# A nanobody against a bacterial thioredoxin

The target was thioredoxin from an Oscillospiraceae bacterium.

Target sequence: MTELTQKNYHAEVENSGIPVLIEFSANPTLPAELTEKYQDQCKFCRVDVSKQALFAKKFELVHLPTSILLHDGKIVQRISGKRSDAQWKKILNLD

Starting nanobody, numbered sequentially along the chain: QVQLQESGGGLVQAGGSLRLSCAASGSIFSDDFNGWYRQAPGKQRELLASIFLVSLIEYADSVKDRFTISRDNAKNTVYLQINSLKPEDTAVYYCNSRVEVTDDYSIDYWGQGTQVTVSS

Modelled complex:
Amino acid sequence: MTELTQKNYHAEVENSGIPVLIEFSANPTLPAELTEKYQDQCKFCRVDVSKQALFAKKFELVHLPTSILLHDGKIVQRISGKRSDAQWKKILNLD
Amino acid sequence: QVQLQESGGGLVQAGGSLRLSCAASGSIFSDDFNGWYRQAPGKQRELLASIFLVSLIEYADSVKDRFTISRDNAKNTVYLQINSLKPEDTAVYYCNSRVEVTDDYSIDYWGQGTQVTVSS
Repeated sequence: MTELTQKNYHAEVENSGIPVLIEFSANPTLPAELTEKYQDQCKFCRVDVSKQALFAKKFELVHLPTSILLHDGKIVQRISGKRSDAQWKKILNLD
Repeated sequence: QVQLQESGGGLVQAGGSLRLSCAASGSIFSDDFNGWYRQAPGKQRELLASIFLVSLIEYADSVKDRFTISRDNAKNTVYLQINSLKPEDTAVYYCNSRVEVTDDYSIDYWGQGTQVTVSS
């Protein structure tokens, strides 16, 4: 899972050829097995809000944890709270 | 700049409660990130509860539903209510206020810590 900062955001997110899911949290919640199994279909990234406050502020978050799904650098969905593996598979259209 | 002082720790029996306080002096608390951490001997410092951008609260799974973070701006103090304490909660508890100055530079303010000891 890729740690995002303002410095690498363009390269990791805007240049991605697959959907990107960014978790904003101080405590990571995305299951490691999910992120490893489906890394070819979705790029899983994280912004640590305890270290990247100014960067995270730009996303106008309302809750934590919040995950943001992007396609072609555009936000398509905001997902508040922790989710199960099954819920993530449905949200991300993973089989 | 900001100076932080924790208080409210002590010895408590399992199942008990304590209210930890983190008072700031020299300046008011930063709005960026304020957190409570703990560190047991030989272990890494663990983030327990945080307030991001004044109002966005998050808890570690290990303490969810037992711990409550709050902030009192009038007293320039951040609190951690710690309930249903277990022996594994024994640690030094630290408060943190983090100010990100630039993308590459941030300032962490830490208190001295307050010992919490939970007996069985």

All structures and binding effects here are model predictions, and experiments might show otherwise.

## CDR1 and CDR2 at the target's loops

The first step was F33H in the binder's CDR1, where Phe33 packed against target Ala26 and Ser50. Carrying F33H, the binder was predicted to interact more weakly than the template, the best design so far and at this point the starting one. No reliable pose emerged; the smaller, more polar ring may have covered this patch less well.

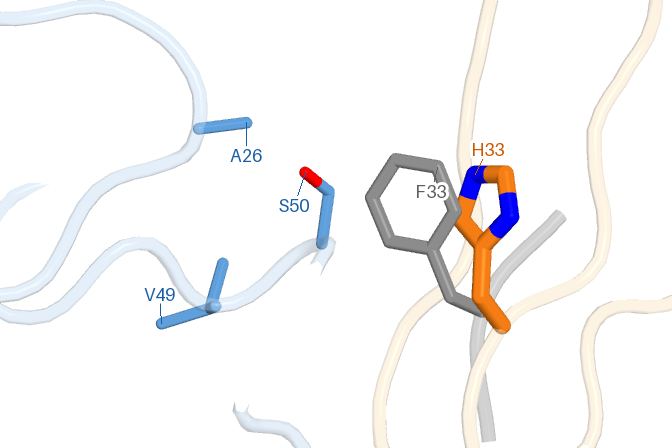
F33H beside target Ala26, Val49 and Ser50, with the old side chain gray, the new one orange and target residues blue. Only one of the repeated predictions is pictured each time, with dashes for its possible hydrogen bonds; the text counts only contacts that most of the models share.

F33Y added a hydroxyl to the same ring over Ala26 and Ser50. The modelled complex was likely looser than the template's. Its geometry was uncertain, leaving the hydroxyl's effect unexplained.

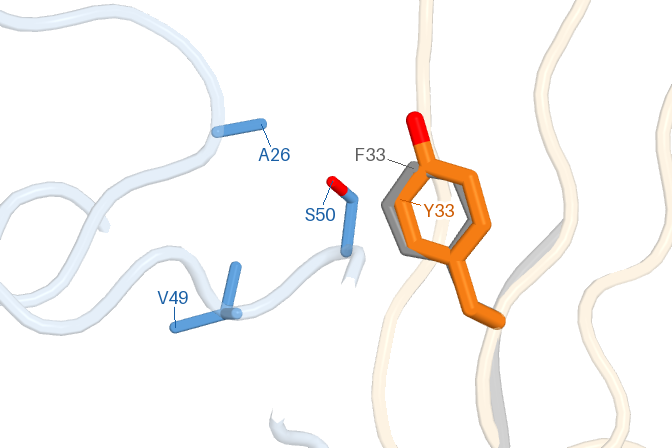
F33Y with target Ala26, Val49 and Ser50.

F33D replaced that ring with a short acid. The model expected binding to fall, and could not place the binder with confidence. A carboxylate would presumably lose the ring's packing and be costly to shield from water.

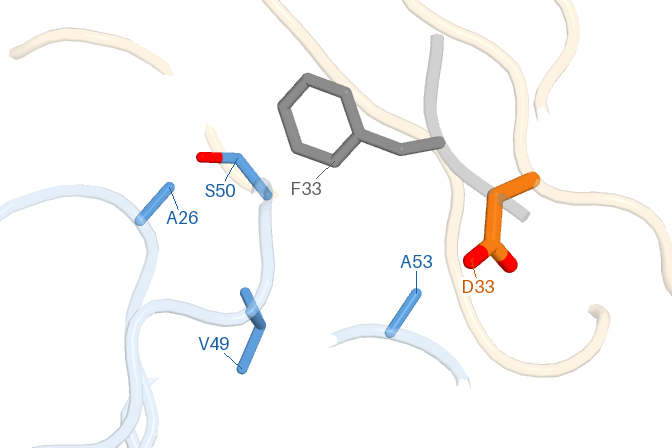
F33D with target Ala26, Val49, Ser50 and Ala53.

E58K reversed a charge in CDR2. Glu58 lay against target Ser25, Ala26 and Leu64 and hydrogen-bonded to the backbone of Ala26 and Asn27. With lysine, the predicted interaction was weaker than the template's, and the pose unreliable. Glutamate can accept hydrogen bonds from backbone NH groups, which lysine cannot, and that probably mattered.

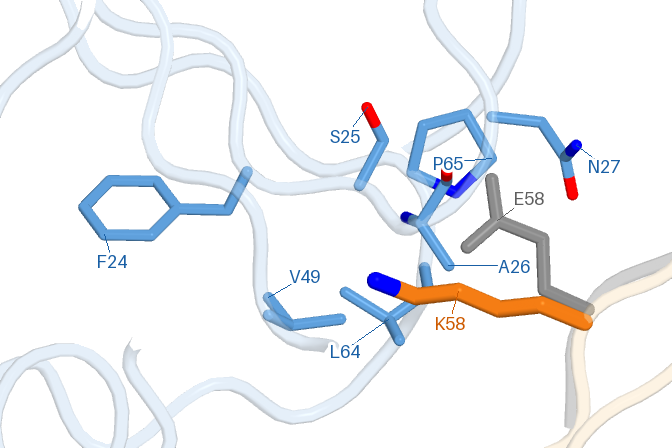
E58K laid onto the template's pose, near target Ser25, Ala26, Asn27 and Leu64.

## Around the target's helices

D32E lengthened CDR1's Asp32, which rested on target Ala53. The computed complex was likely tighter, and this variant became the template. Glu32 still packed on Ala53, so the contacts offer no clear explanation, though the extra methylene does give the charge more reach.

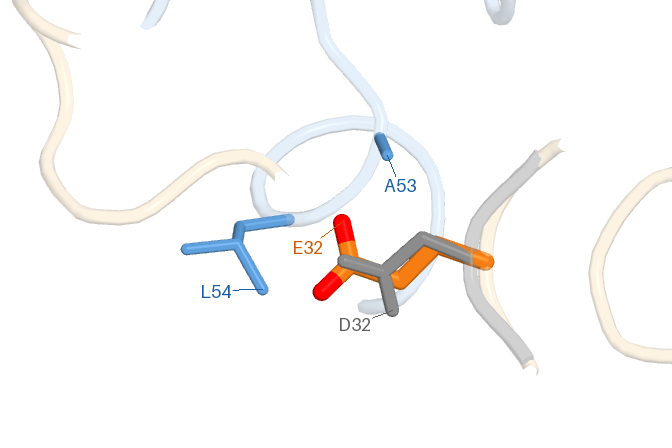
D32E with target Ala53 and Leu54.

D103E made the same extension in CDR3, where Asp103 only grazed target Gln6. The model expected binding to rise, and the change was kept alongside D32E. Glu103 packed against target Lys7 and hydrogen-bonded to its backbone, apparently spanning a gap too wide for aspartate.

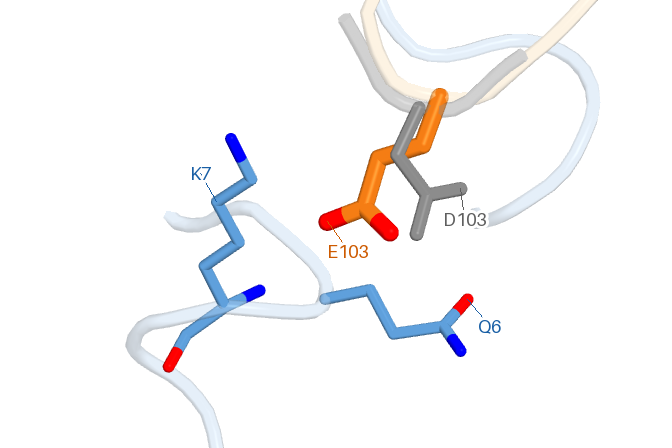
D103E with target Gln6 and Lys7.

L53F enlarged CDR2's Leu53, which leaned on target Lys57. The variant's predicted interaction was much weaker than the template's. No dependable pose was found, but a rigid ring may have been too bulky against this helix.

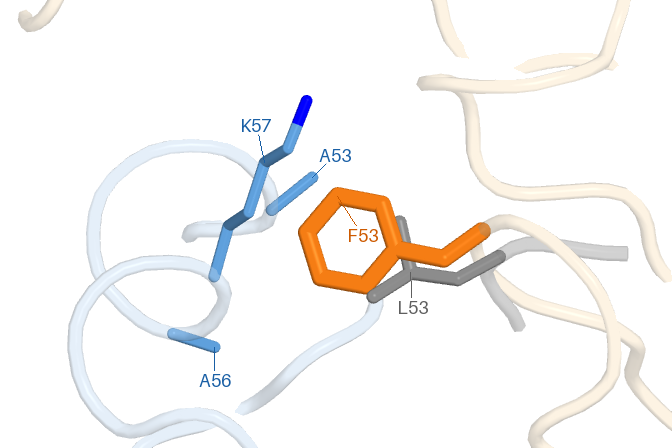
L53F with target Ala53, Ala56 and Lys57.

## CDR2 beside the target's Ala26

E58M removed the charge of binder Glu58, which in this template packed on Ser25, Ala26 and Leu64 and bonded to the Ala26 backbone. The modelled complex was likely far looser, with no trustworthy pose. Methionine is about as long as glutamate but a poor hydrogen-bond acceptor, suggesting that packing alone was not enough.

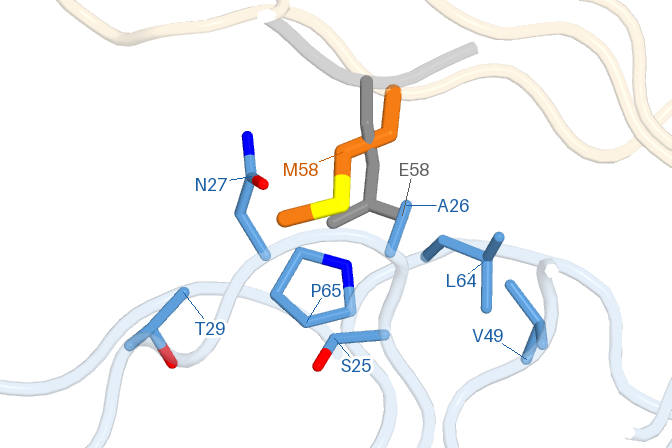
E58M with target Ser25, Ala26, Asn27 and Leu64.

## CDR3 and CDR1 along the helices

D104Y replaced CDR3's Asp104, which formed a salt bridge with target Lys7. The model expected binding to fall. Tyr104 still lay against the lysine, but that contact seemingly did not repay the lost charge pair.

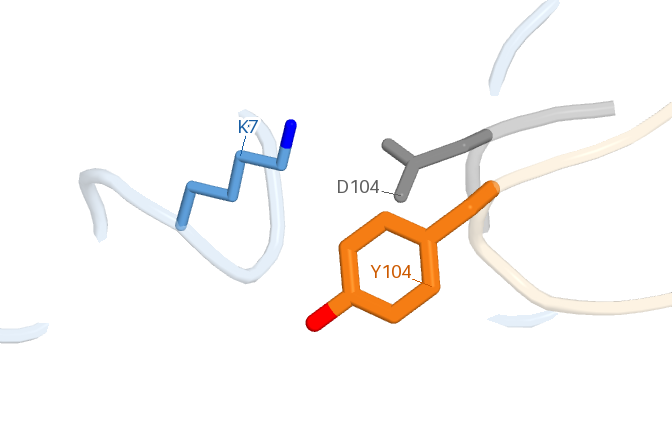
D104Y with target Lys7.

E32D restored the original residue in CDR1, where Glu32 now only brushed target Ala53 and Leu54. The predicted interaction was much weaker than the template's, and the pose became uncertain. Such light contacts do not explain the drop, but the preference for glutamate agreed with the D32E step.

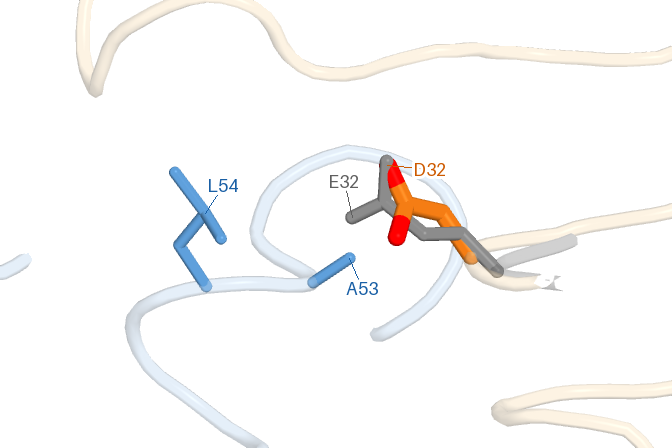
E32D with target Ala53 and Leu54.

E100Q turned an acid into an amide in CDR3. Glu100 packed on target Gln52 and Leu54 and hydrogen-bonded to the backbone of Ala53 and Leu54. The computed complex was likely far tighter, and this became the template. Gln100 kept those contacts and also bonded to the backbone of target Lys51. An amide can donate as well as accept hydrogen bonds, which plausibly suited a stretch offering both carbonyls and NH groups. Elsewhere, binder Glu32 gained a salt bridge to target Lys57 and binder Arg98 a further hydrogen bond to target Ser50, so some of the benefit may have been indirect.

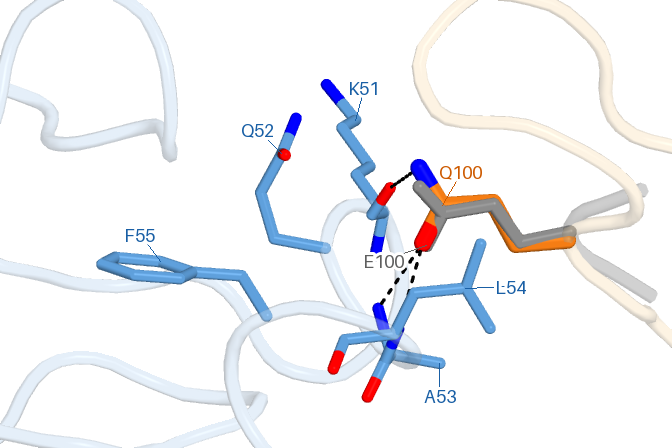
E100Q with target Lys51, Gln52, Ala53 and Leu54.

T102I altered CDR3's Thr102, which made only glancing contact with target Leu54. The model expected binding to hold, and the template kept threonine. Ile102 was just as peripheral, so its added hydrophobic surface probably found little to bury.

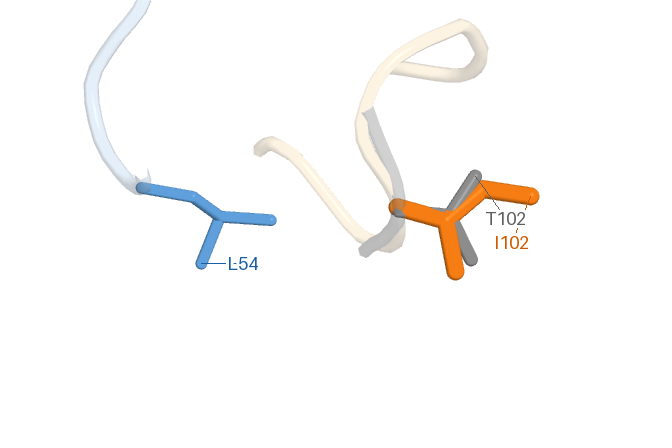
T102I with target Leu54.

## Around the target's Ser50

R98L replaced CDR3's Arg98, which hydrogen-bonded to target Ser50, including its backbone. Carrying leucine, the binder was predicted to interact much more weakly than the template. Leu98 still packed on the serine but could not hydrogen-bond to it, the likeliest cause of the loss.

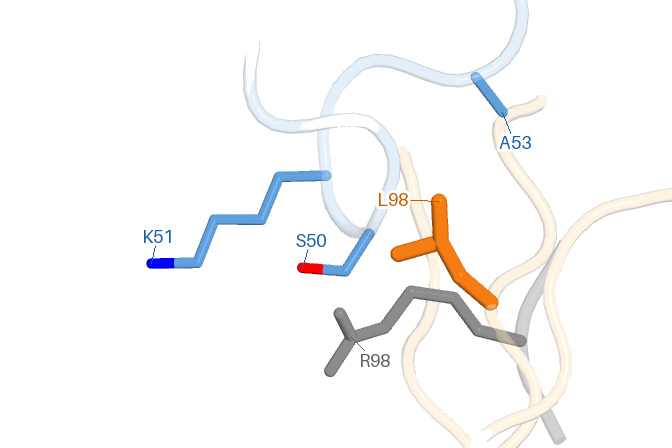
R98L with target Ser50, Lys51 and Ala53.

F33Y came up again, now in a template whose Phe33 packed only on target Ser50. The modelled complex was likely no different from the template's, and phenylalanine stayed. Tyr33 made the same contact. Since this change had lowered predicted binding in the starting design, tolerance of the hydroxyl seemed to depend on the rest of the interface.

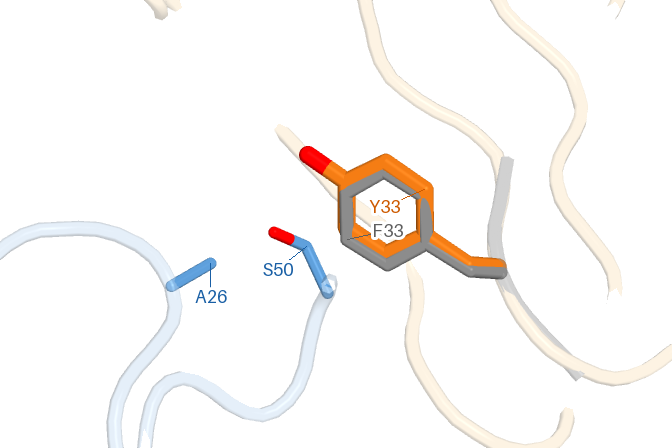
F33Y in the later template, with target Ala26 and Ser50.

## CDR2 and CDR3 against the target's backbone

E58Y put an aromatic ring in place of binder Glu58, still packed on Ser25, Ala26 and Leu64 and bonded to the Ala26 backbone. The model expected binding to fall sharply and gave no credible pose. Like lysine and methionine, tyrosine probably could not reproduce the carboxylate's hold on the backbone.

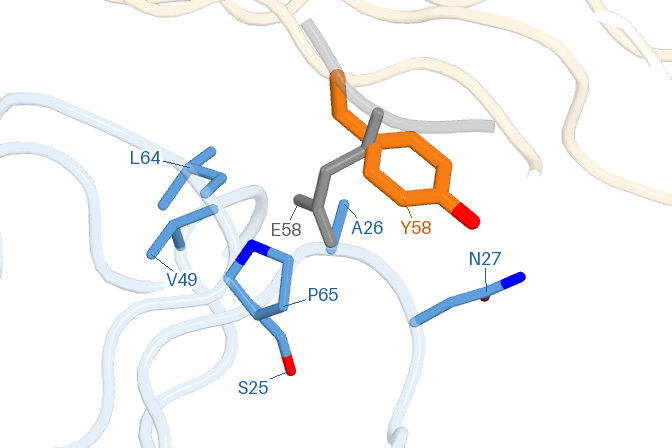
E58Y with target Ser25, Ala26, Asn27 and Leu64.

Q100L removed the binder amide that bonded to the backbone of target Lys51, Ala53 and Leu54 while packing on Gln52 and Leu54. The predicted interaction was far weaker than the template's, and the placement doubtful. Together with E100Q, this suggested that the site rewarded hydrogen bonding rather than mere loss of charge.

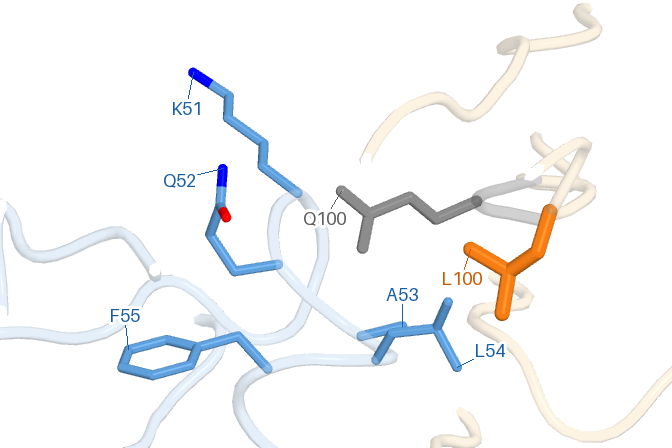
Q100L with target Lys51, Gln52, Ala53 and Leu54.

## CDR2 near the target's Ala26 and Val49

S50Q enlarged the binder's own Ser50, a CDR2 residue just within reach of target Ala26. The computed complex was likely much looser, and no convincing pose remained. The serine's slight contact does not account for this; perhaps there was no room for glutamine.

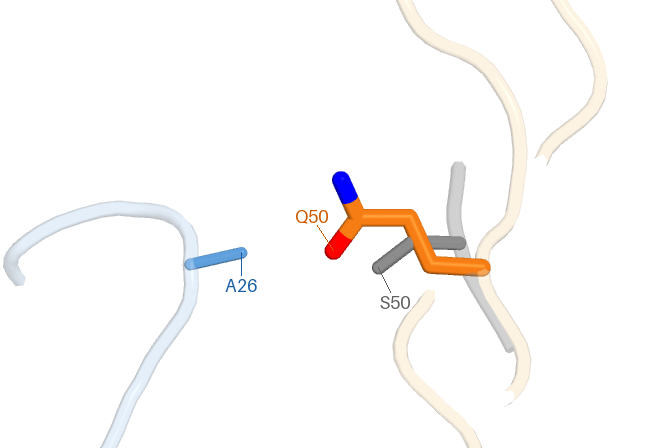
Binder change S50Q with target Ala26.

F52L shrank CDR2's Phe52, which sat against target Val49, Ala53, Ala56 and Leu64. The model expected binding to fall steeply and could not settle on a pose. Leucine is also hydrophobic, so the ring's size and shape were probably what filled this patch.

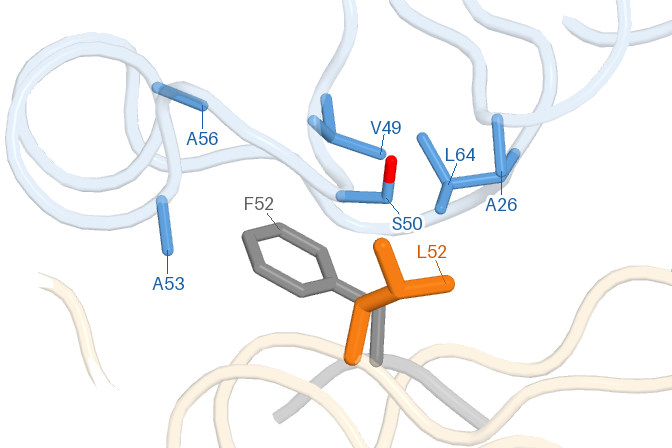
F52L with target Val49, Ala53, Ala56 and Leu64.

## What this thioredoxin wants from a binder

The best design carried D32E, E100Q and D103E. It had a confidently modelled interface and was predicted to bind far better than the start.

Final sequence: QVQLQESGGGLVQAGGSLRLSCAASGSIFSDEFNGWYRQAPGKQRELLASIFLVSLIEYADSVKDRFTISRDNAKNTVYLQINSLKPEDTAVYYCNSRVQVTEDYSIDYWGQGTQVTVSS

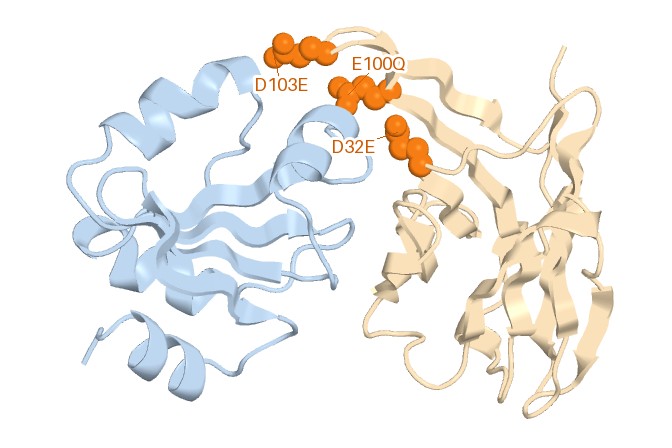
The whole final complex, with the target pale blue, the binder pale orange and the side chains that differ from the start as orange spheres.

The predictions favored polar side chains matched to the target's backbone: binder Glu58 at Ala26, Arg98 at Ser50, and Gln100 at Lys51, Ala53 and Leu54. They also favored acids near the target's lysines, with Glu32 reaching Lys57 and both Glu103 and Asp104 engaging Lys7. Glutamate outdid aspartate at positions 32 and 103.

For packing, the model preferred binder Phe52 on the hydrophobic patch of Val49, Ala53, Ala56 and Leu64, Leu53 against Lys57, and phenylalanine at 33, where tyrosine was tolerated only in the later template. Binder Leu47, Leu56 and Asp61, the last paired with target Lys82, also made contact but were never varied.

The predictions argued against trading hydrogen bonds or salt bridges for hydrophobic bulk at binder positions 58, 98, 100 and 104, and against lysine at 58 or histidine or aspartate at 33. Enlarging binder Ser50 or Leu53 and shrinking Phe52 were likewise disfavored, while isoleucine at the peripheral position 102 brought no predicted gain.